The target is a bacterial acylphosphatase.

Target sequence: MKKELSAIVSGRVQGVGFRYFICRKARTLNVFGWVKNRPDGKVEALIAGEEVDLERMSFELRQGPSGSRVDECELVWKPYTQSFTSFKVMH

Starting nanobody, numbered sequentially along its chain: QVQLQESGGGLEQPGGSLRLSCATSGVLSSLNRIGWYRQAPGKQRELVATFILQPMKLYADFVEGRFTISRDNAKNTVYLQMNGLRPEDTAVYYCHAILKHPGTSGSDEYWGQGTQVTVSS

Modelled complex:
């Protein structure tokens, strides 16, 4: 079943390659959407795909790249409302 | 083997608040999931909020930032702070846990007895 997963990640997550880590993992897992830095120092993502692949993405969000520290990860399930064709780092 | 006991339900007015508690007989950090589901009359049981391994929290879309899941590991208790209550939040709220056994592919699912939350219209 296709869904969307909205994520907000807190901790030492900006300036550590987090967005590019997530972009690589999304392409490996064949899920689509976007990731961006927030002005408050958090990372935000919206990820669309099959539910099982989104669950795998959630564990990657928890892990993060070497040099990051994830203090909290808030996830919200959302209905699948649009077909993304890529995974993008946004500004 | 994991026992779950809810408390804190009751009657509230729209816009009001309630705090639900779930006391567990197990160690919270060993559970793969621990959180809250709800079931309104005539509807299927649905996720409200759950922990999925530290530090991840997962919320249903309808929560819209109104509810916050939290826990006290020393007391083995999980909480659901419910703010901005609406008549649509009227349901029986169940504590729910999943324990995955090390060294096997099996897991166990546990449910509490439920606590009634009623928001007057």
């Amino acid at each position: 079943m296709k869904k969307e997963l909205s994520a907000i990640v807190s901790g030492r997550v900006q300036g550590v390659g987090f967005r590019y880590f997530i972009c690589r993992k999304a392409r490996t897992l064949n899920v689509f959407g976007w990731v961006k830095n927030r002005p408050d120092g958090k990372v935000e993502a919206l990820i669309a795909g099959e539910e099982v692949d989104l669950e795998r993405m959630s564990f990657e969000l928890r892990q993060g790249p070497s040099g990051s520290r994830v203090d909290e990860c808030e996830l919200v399930w959302k209905p699948y409302t649009q077909s993304f064709t890529s995974f993008k780092v946004m500004h | 083997q994991v026992q779950l006991q809810e408390s804190g339900g009751g009657l509230e007015q729209p816009g009001g608040s309630l705090r639900l508690s779930c006391a567990t007989s197990g160690v919270l950090s060993s559970l793969n999931r621990i959180g809250w589901y709800r079931q309104a009359p005539g509807k299927q049981r649905e996720l409200v909020a759950t922990f999925i391994l530290q530090p991840m929290k997962l919320y249903a879309d309808f929560v819209e930032g109104r509810f916050t899941i939290s826990r006290d590991n020393a007391k083995n208790t999980v909480y659901l702070q419910m703010n901005g209550l609406r008549p649509e939040d009227t349901a029986v709220y169940y504590c729910h846990a999943i324990l995955k056994h090390p060294g096997t592919s099996g897991s166990d699912e546990y449910w509490g007895q439920g606590t009634q939350v009623t928001v007057s219209s």

Nothing here is measured: every structure and outcome is a computed prediction.

True or false: the I52V+L53I variant would outperform the starting design in binding the target?

Prediction: False, it would underperform, so the start remains the running best. Both edits lie in the binder's CDR2, where Ile52 has no lasting contact with the target and Leu53 rests against the target's helical Arg62. The variant cannot be placed reliably on the target. Both replacements are hydrophobic, so shape may matter, but this round cannot separate their effects.

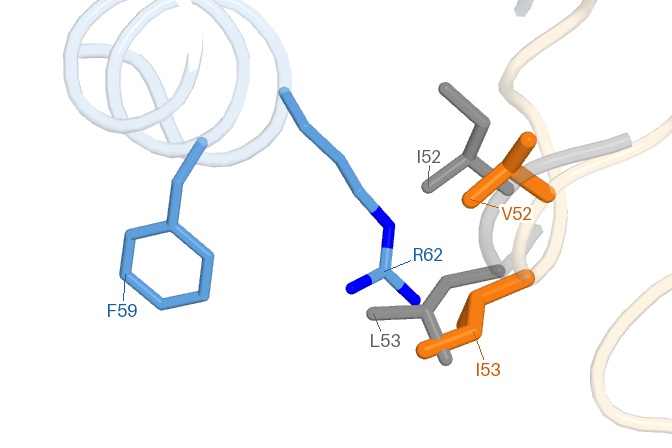
I52V+L53I near target Phe59 and Arg62, with old side chains in gray, new ones in orange and target residues in blue. Throughout, dashed lines are the polar contacts of just the one model drawn; some don't hold up in repeat predictions, and the text doesn't count them.

Give me a call on L58Y: keep, cut, or indifferent?

Prediction: Cut; modelled binding worsens sharply. The binder's Leu58, in CDR2, lies against Leu75, Val76 and Trp77 on a target strand. With tyrosine, no convincing complex forms. A rigid ring with a polar tip may fit this hydrophobic patch less well than leucine does.

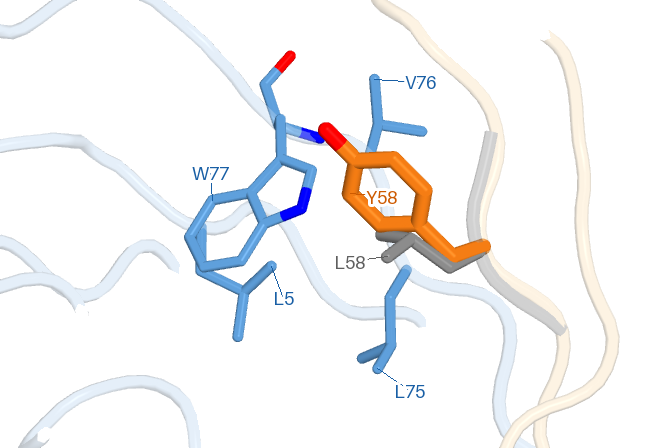
L58Y laid onto the earlier design's pose, with target Leu5, Leu75, Val76 and Trp77.

Tighter or looser binding after L53F+Y59H?

Prediction: Much looser. In the running best, Leu53 touches target Arg62, while Tyr59 of CDR2 leans on target Glu74 and makes backbone hydrogen bonds with Leu75 and Trp77. The variant's placement is uncertain. Histidine has the same backbone groups but might support that pairing less well, although either edit could be responsible.

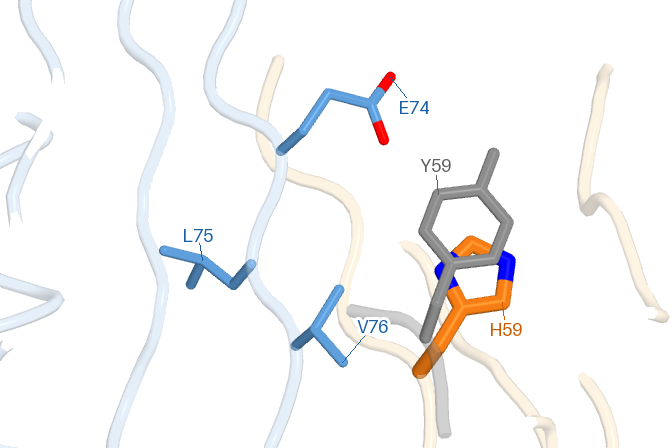
Y59H with target Glu74, Leu75 and Val76.

True or false: the L58F variant would bind the target better than the running best?

Prediction: False, it would fall far short. The fit of binder Leu58 against target Leu75, Val76 and Trp77 gives way to an unresolved interface. Phenylalanine lacks tyrosine's hydroxyl and also fares badly, which suggests that being hydrophobic is not enough here.

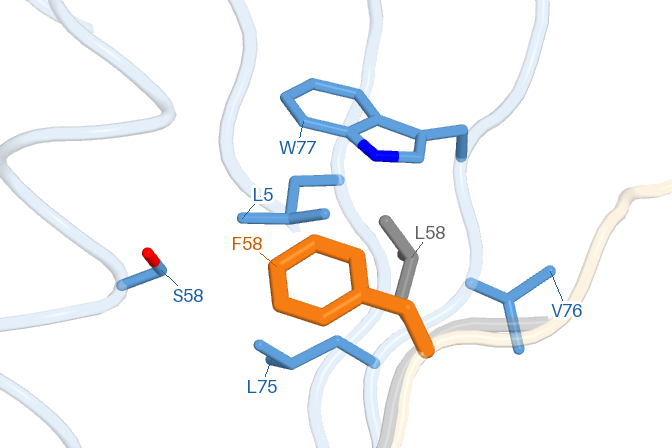
L58F among target Leu5, Ser58, Leu75, Val76 and Trp77.

Your call on L58V+Y59F: keep, cut, or indifferent?

Prediction: Cut; expected binding worsens. Valine shortens the binder side chain facing target Leu75 and Trp77, and phenylalanine removes the hydroxyl from the ring beside target Glu74. No dependable arrangement emerges, so the contacts cannot tell us which change matters.

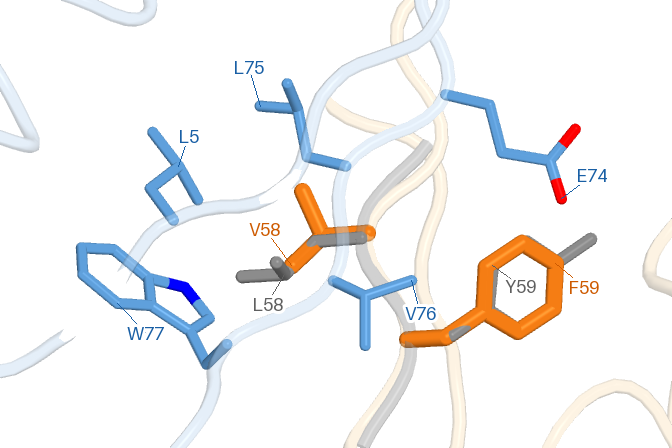
L58V+Y59F beside target Leu5 and Glu74 through Trp77.

Is binding tighter or looser after P55N+M56L?

Prediction: Neither, really, and the running best stands. In CDR2, Pro55 touches target Arg62, Asp71 and Glu72. Asn55 instead hydrogen bonds to Arg62 and the backbones of Val70 and Asp71, while keeping the Asp71 packing and the backbone pairing with Cys73. Binder Leu56 retains methionine's contacts with target Ser58, Arg62 and Cys73 and adds Leu75. The new hydrogen bonds may only repay the cost of taking polar groups out of water.

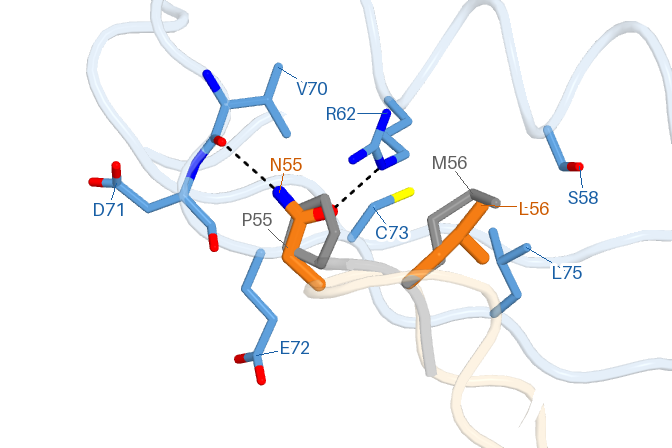
P55N+M56L with target Ser58, Arg62, Val70 through Cys73, and Leu75.

True or false: K57D would outperform the running best in binding the target?

Prediction: False, it would underperform. Lys57 in the binder's CDR2 forms a salt bridge with target Glu72 and pairs its backbone with Cys73 and Leu75. The aspartate variant finds no clear position. Repulsion from nearby target Glu72 and Glu74 is a plausible cause, as is aspartate's low tendency to form strands.

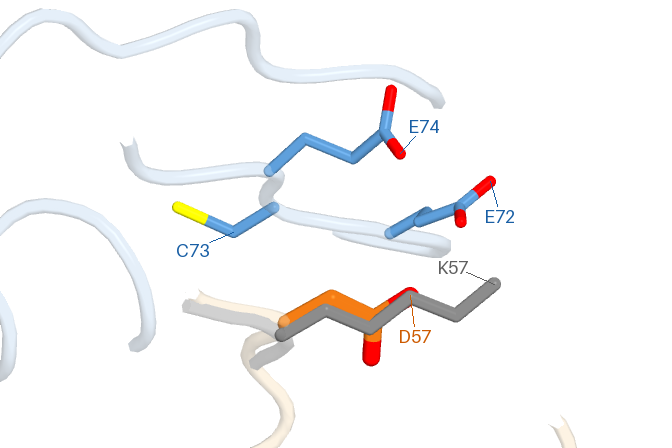
K57D laid onto the earlier design's pose, beside target Glu72, Cys73 and Glu74.

Give me a call on L58V alone: keep, cut, or indifferent?

Prediction: Cut; computed binding is far weaker. Leucine's contacts with target Leu75, Val76 and Trp77 have no reliable counterpart, perhaps because valine cannot reach as far. The loss is milder when Y59F accompanies this edit, a difference the contacts do not explain.

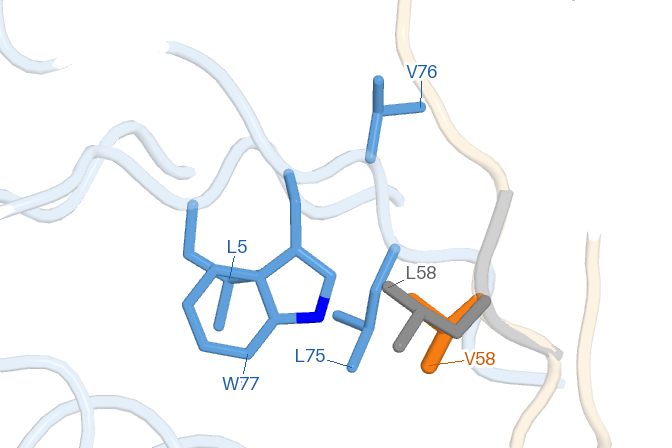
L58V with target Leu5, Leu75, Val76 and Trp77.

Tighter or looser after I52Y+K57N?

Prediction: Far looser. A large ring replaces binder Ile52, which has no steady partner on the target, and a neutral amide replaces the lysine that meets target Glu72. The complex is poorly defined. Crowding at 52 or weaker strand pairing at 57 could each contribute.

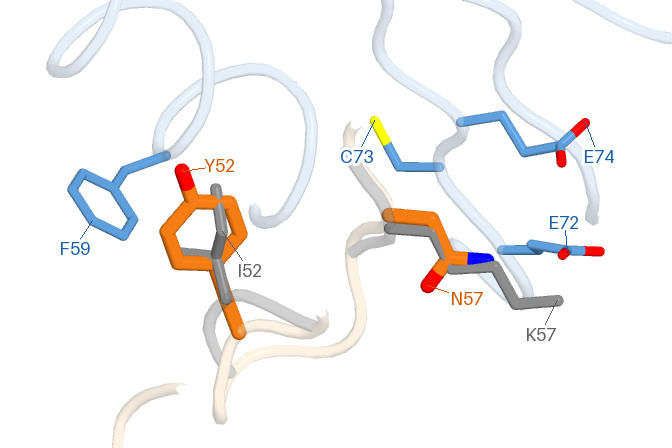
I52Y+K57N laid onto the earlier design's pose, with target Phe59, Glu72, Cys73 and Glu74.

True or false: L53W+Q54A would bind the target better than the running best?

Prediction: True, it would, and both edits are carried forward. Where binder Leu53 meets only target Arg62, Trp53 also reaches Phe59 on the same helix. Next door in CDR2, Gln54's backbone hydrogen bond to Arg62 gives way to a glancing contact from alanine. A broad indole suits both an aromatic neighbour and arginine's flat charged group, which may explain the gain, though neither edit is tested alone.

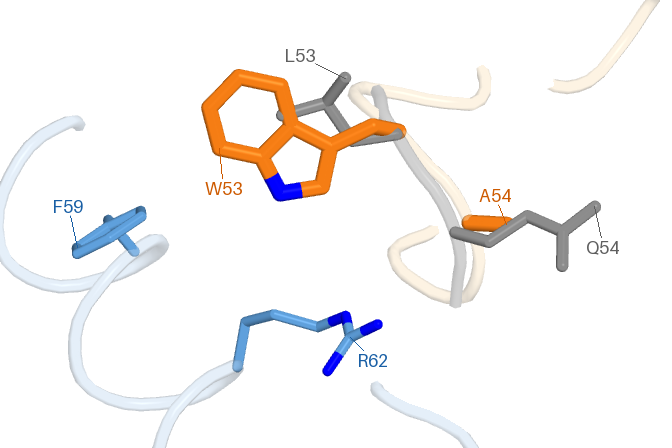
L53W+Q54A with target Phe59 and Arg62.

What is your call on L31F: keep, cut, or indifferent?

Prediction: Keep; modelled binding improves, and Phe31 joins the running best. Neither leucine nor phenylalanine at this CDR1 position touches the target consistently, and elsewhere binder Tyr59 loses its contact with target Glu74. The contacts do not explain the gain; an indirect effect on the binder's loops is possible.

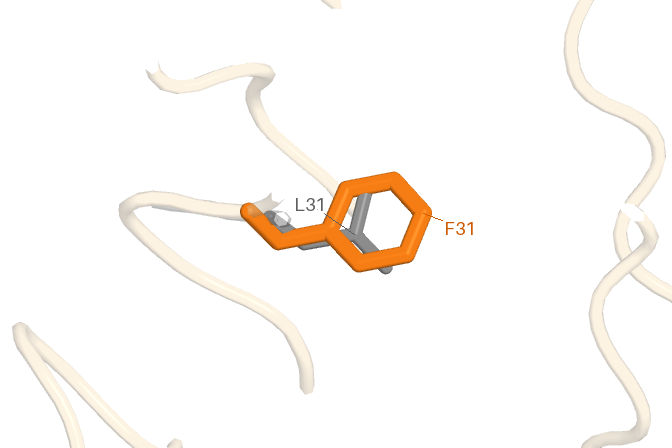
L31F, with no target residue close enough to be drawn.

Tighter or looser binding after Y59W?

Prediction: Much looser. Binder Tyr59 now holds target Leu75 and Trp77 through backbone hydrogen bonds, yet changing its side chain leaves the docking unsettled. The larger ring may keep the backbones from lining up.

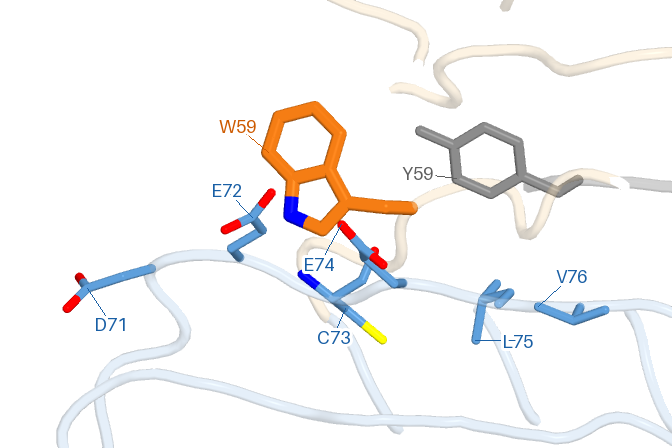
Y59W laid onto the earlier design's pose, along target Asp71 through Val76.

True or false: L58D+Y59I would outperform the running best in binding?

Prediction: False, by a wide margin. Binder Leu58 and Tyr59 both engage target Leu75 and Trp77, through side chain and backbone respectively, and the variant has no trustworthy interface. Burying aspartate's charge there is probably costly, though isoleucine may share the blame.

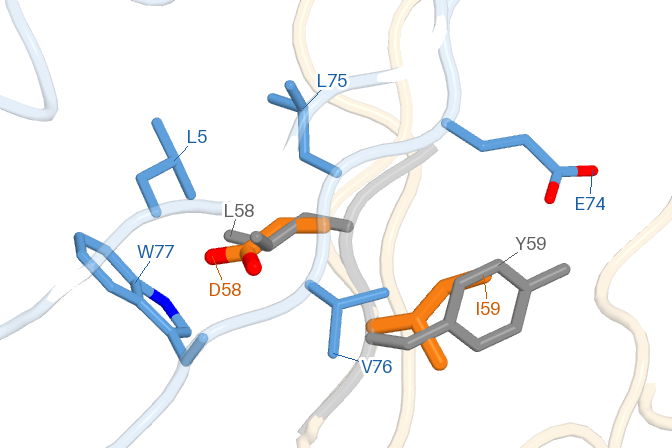
L58D+Y59I laid onto the earlier design's pose, with target Leu5 and Glu74 through Trp77.

Give me a call on L58V+Y59V: keep, cut, or indifferent?

Prediction: Cut; expected binding drops steeply. The binder no longer settles clearly against target Leu75 and Trp77. Valine generally favors strands, so that tendency seems unable to make up for the lost side-chain shape. The result agrees with L58V alone.

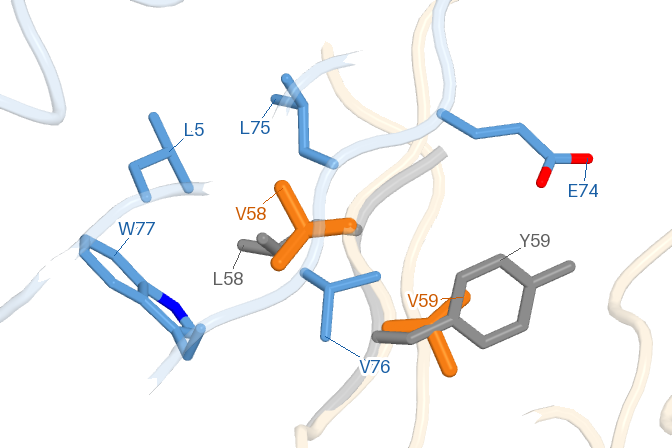
L58V+Y59V laid onto the earlier design's pose, near target Leu5 and Glu74 through Trp77.

Is binding tighter or looser after L58R+Y59G?

Prediction: Far looser. Arginine brings a charge to where binder Leu58 meets target Leu75 and Trp77, and glycine adds flexibility to the backbone that pairs with them. Either could explain why no credible binding arrangement appears.

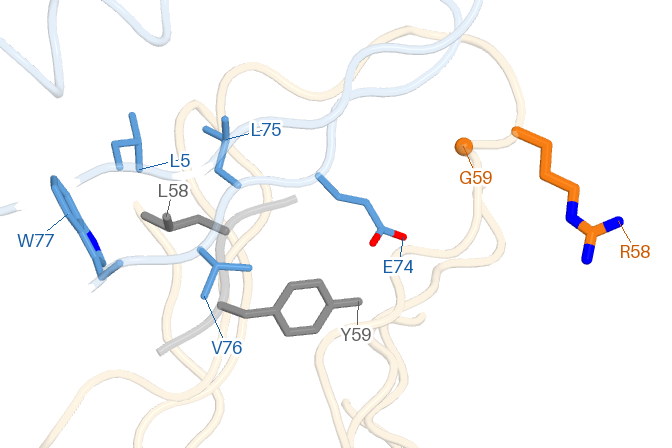
L58R+Y59G laid onto the earlier design's pose, beside target Leu5 and Glu74 through Trp77.

True or false: P55L would outperform the running best in binding the target?

Prediction: True, by a wide margin, and Leu55 is carried forward. It keeps proline's contacts with target Arg62 and Glu72 but lets go of Asp71. Elsewhere, binder Trp53 gains a hydrogen bond to target Ser58, and binder Met56 reaches target Leu61. Leucine may let CDR2 settle against the helix, though simply removing proline brings no gain in P55N+M56L. Binder Lys57 also loses its salt bridge with Glu72, so that bridge appears dispensable here.

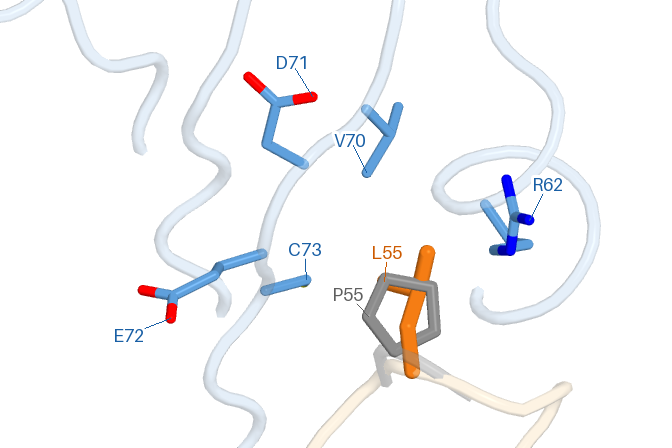
P55L with target Arg62 and Val70 through Cys73.

Your call on I52L+L55R: keep, cut, or indifferent?

Prediction: Cut; computed binding worsens greatly. Binder Ile52 by now rests against target Leu75, whereas Leu52 only grazes it and target Ser58. Arg55 trades leucine's packing against target Arg62 and Glu72 for a hydrogen bond to the Val70 backbone, bringing its positive charge close to Arg62. Binder Met56 also loses target Leu61. Repulsion and poorer packing are both plausible causes.

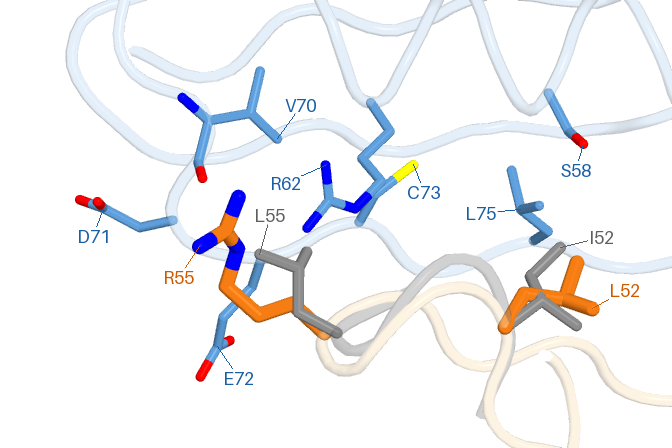
I52L+L55R with target Ser58, Arg62, Val70 through Cys73, and Leu75.

The best design overall carries L31F+L53W+Q54A+P55L. It is predicted to bind far better than the start, with a confidently modelled interface.

Final sequence: QVQLQESGGGLEQPGGSLRLSCATSGVLSSFNRIGWYRQAPGKQRELVATFIWALMKLYADFVEGRFTISRDNAKNTVYLQMNGLRPEDTAVYYCHAILKHPGTSGSDEYWGQGTQVTVSS

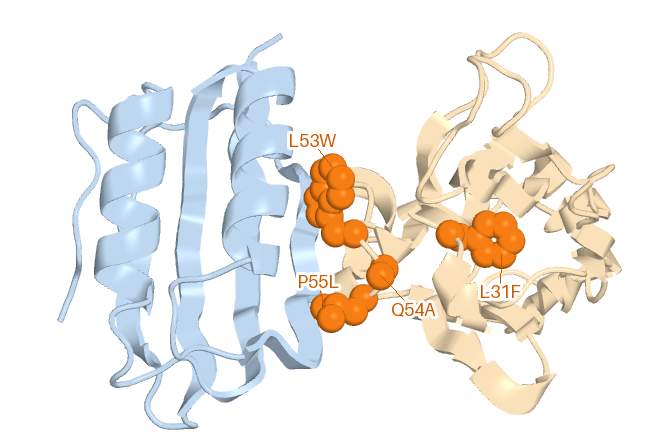
The whole final complex, with the target in pale blue, the binder in pale orange and the side chains that differ from the start as orange spheres.

So what does this target want from a binder? The predictions favor a CDR2 that pairs with its strand and covers the neighbouring helix. Binder Lys57 and Tyr59 supply backbone hydrogen bonds along target Cys73, Leu75 and Trp77, and also lean on Glu74 and Val76, respectively. Between them, binder Leu58 fits against Leu75 and Trp77, and every replacement tried there fares worse, whether aromatic, shorter or charged.

Toward the helix, the predictions favor sizeable, uncharged side chains. Binder Trp53 covers target Ser58, Phe59 and Arg62, binder Leu55 meets target Arg62 and Glu72, and binder Met56 spans helix and strand, joining Ile52 against target Leu75. Phe31 helps without steady contact, while Ala54's own contribution is unknown.

They argue against aspartate at binder position 57, tryptophan at 59 and giving up leucine at 58. Arginine at 55 and small or aliphatic residues at 59 also look unfavorable, although that evidence comes only from paired edits.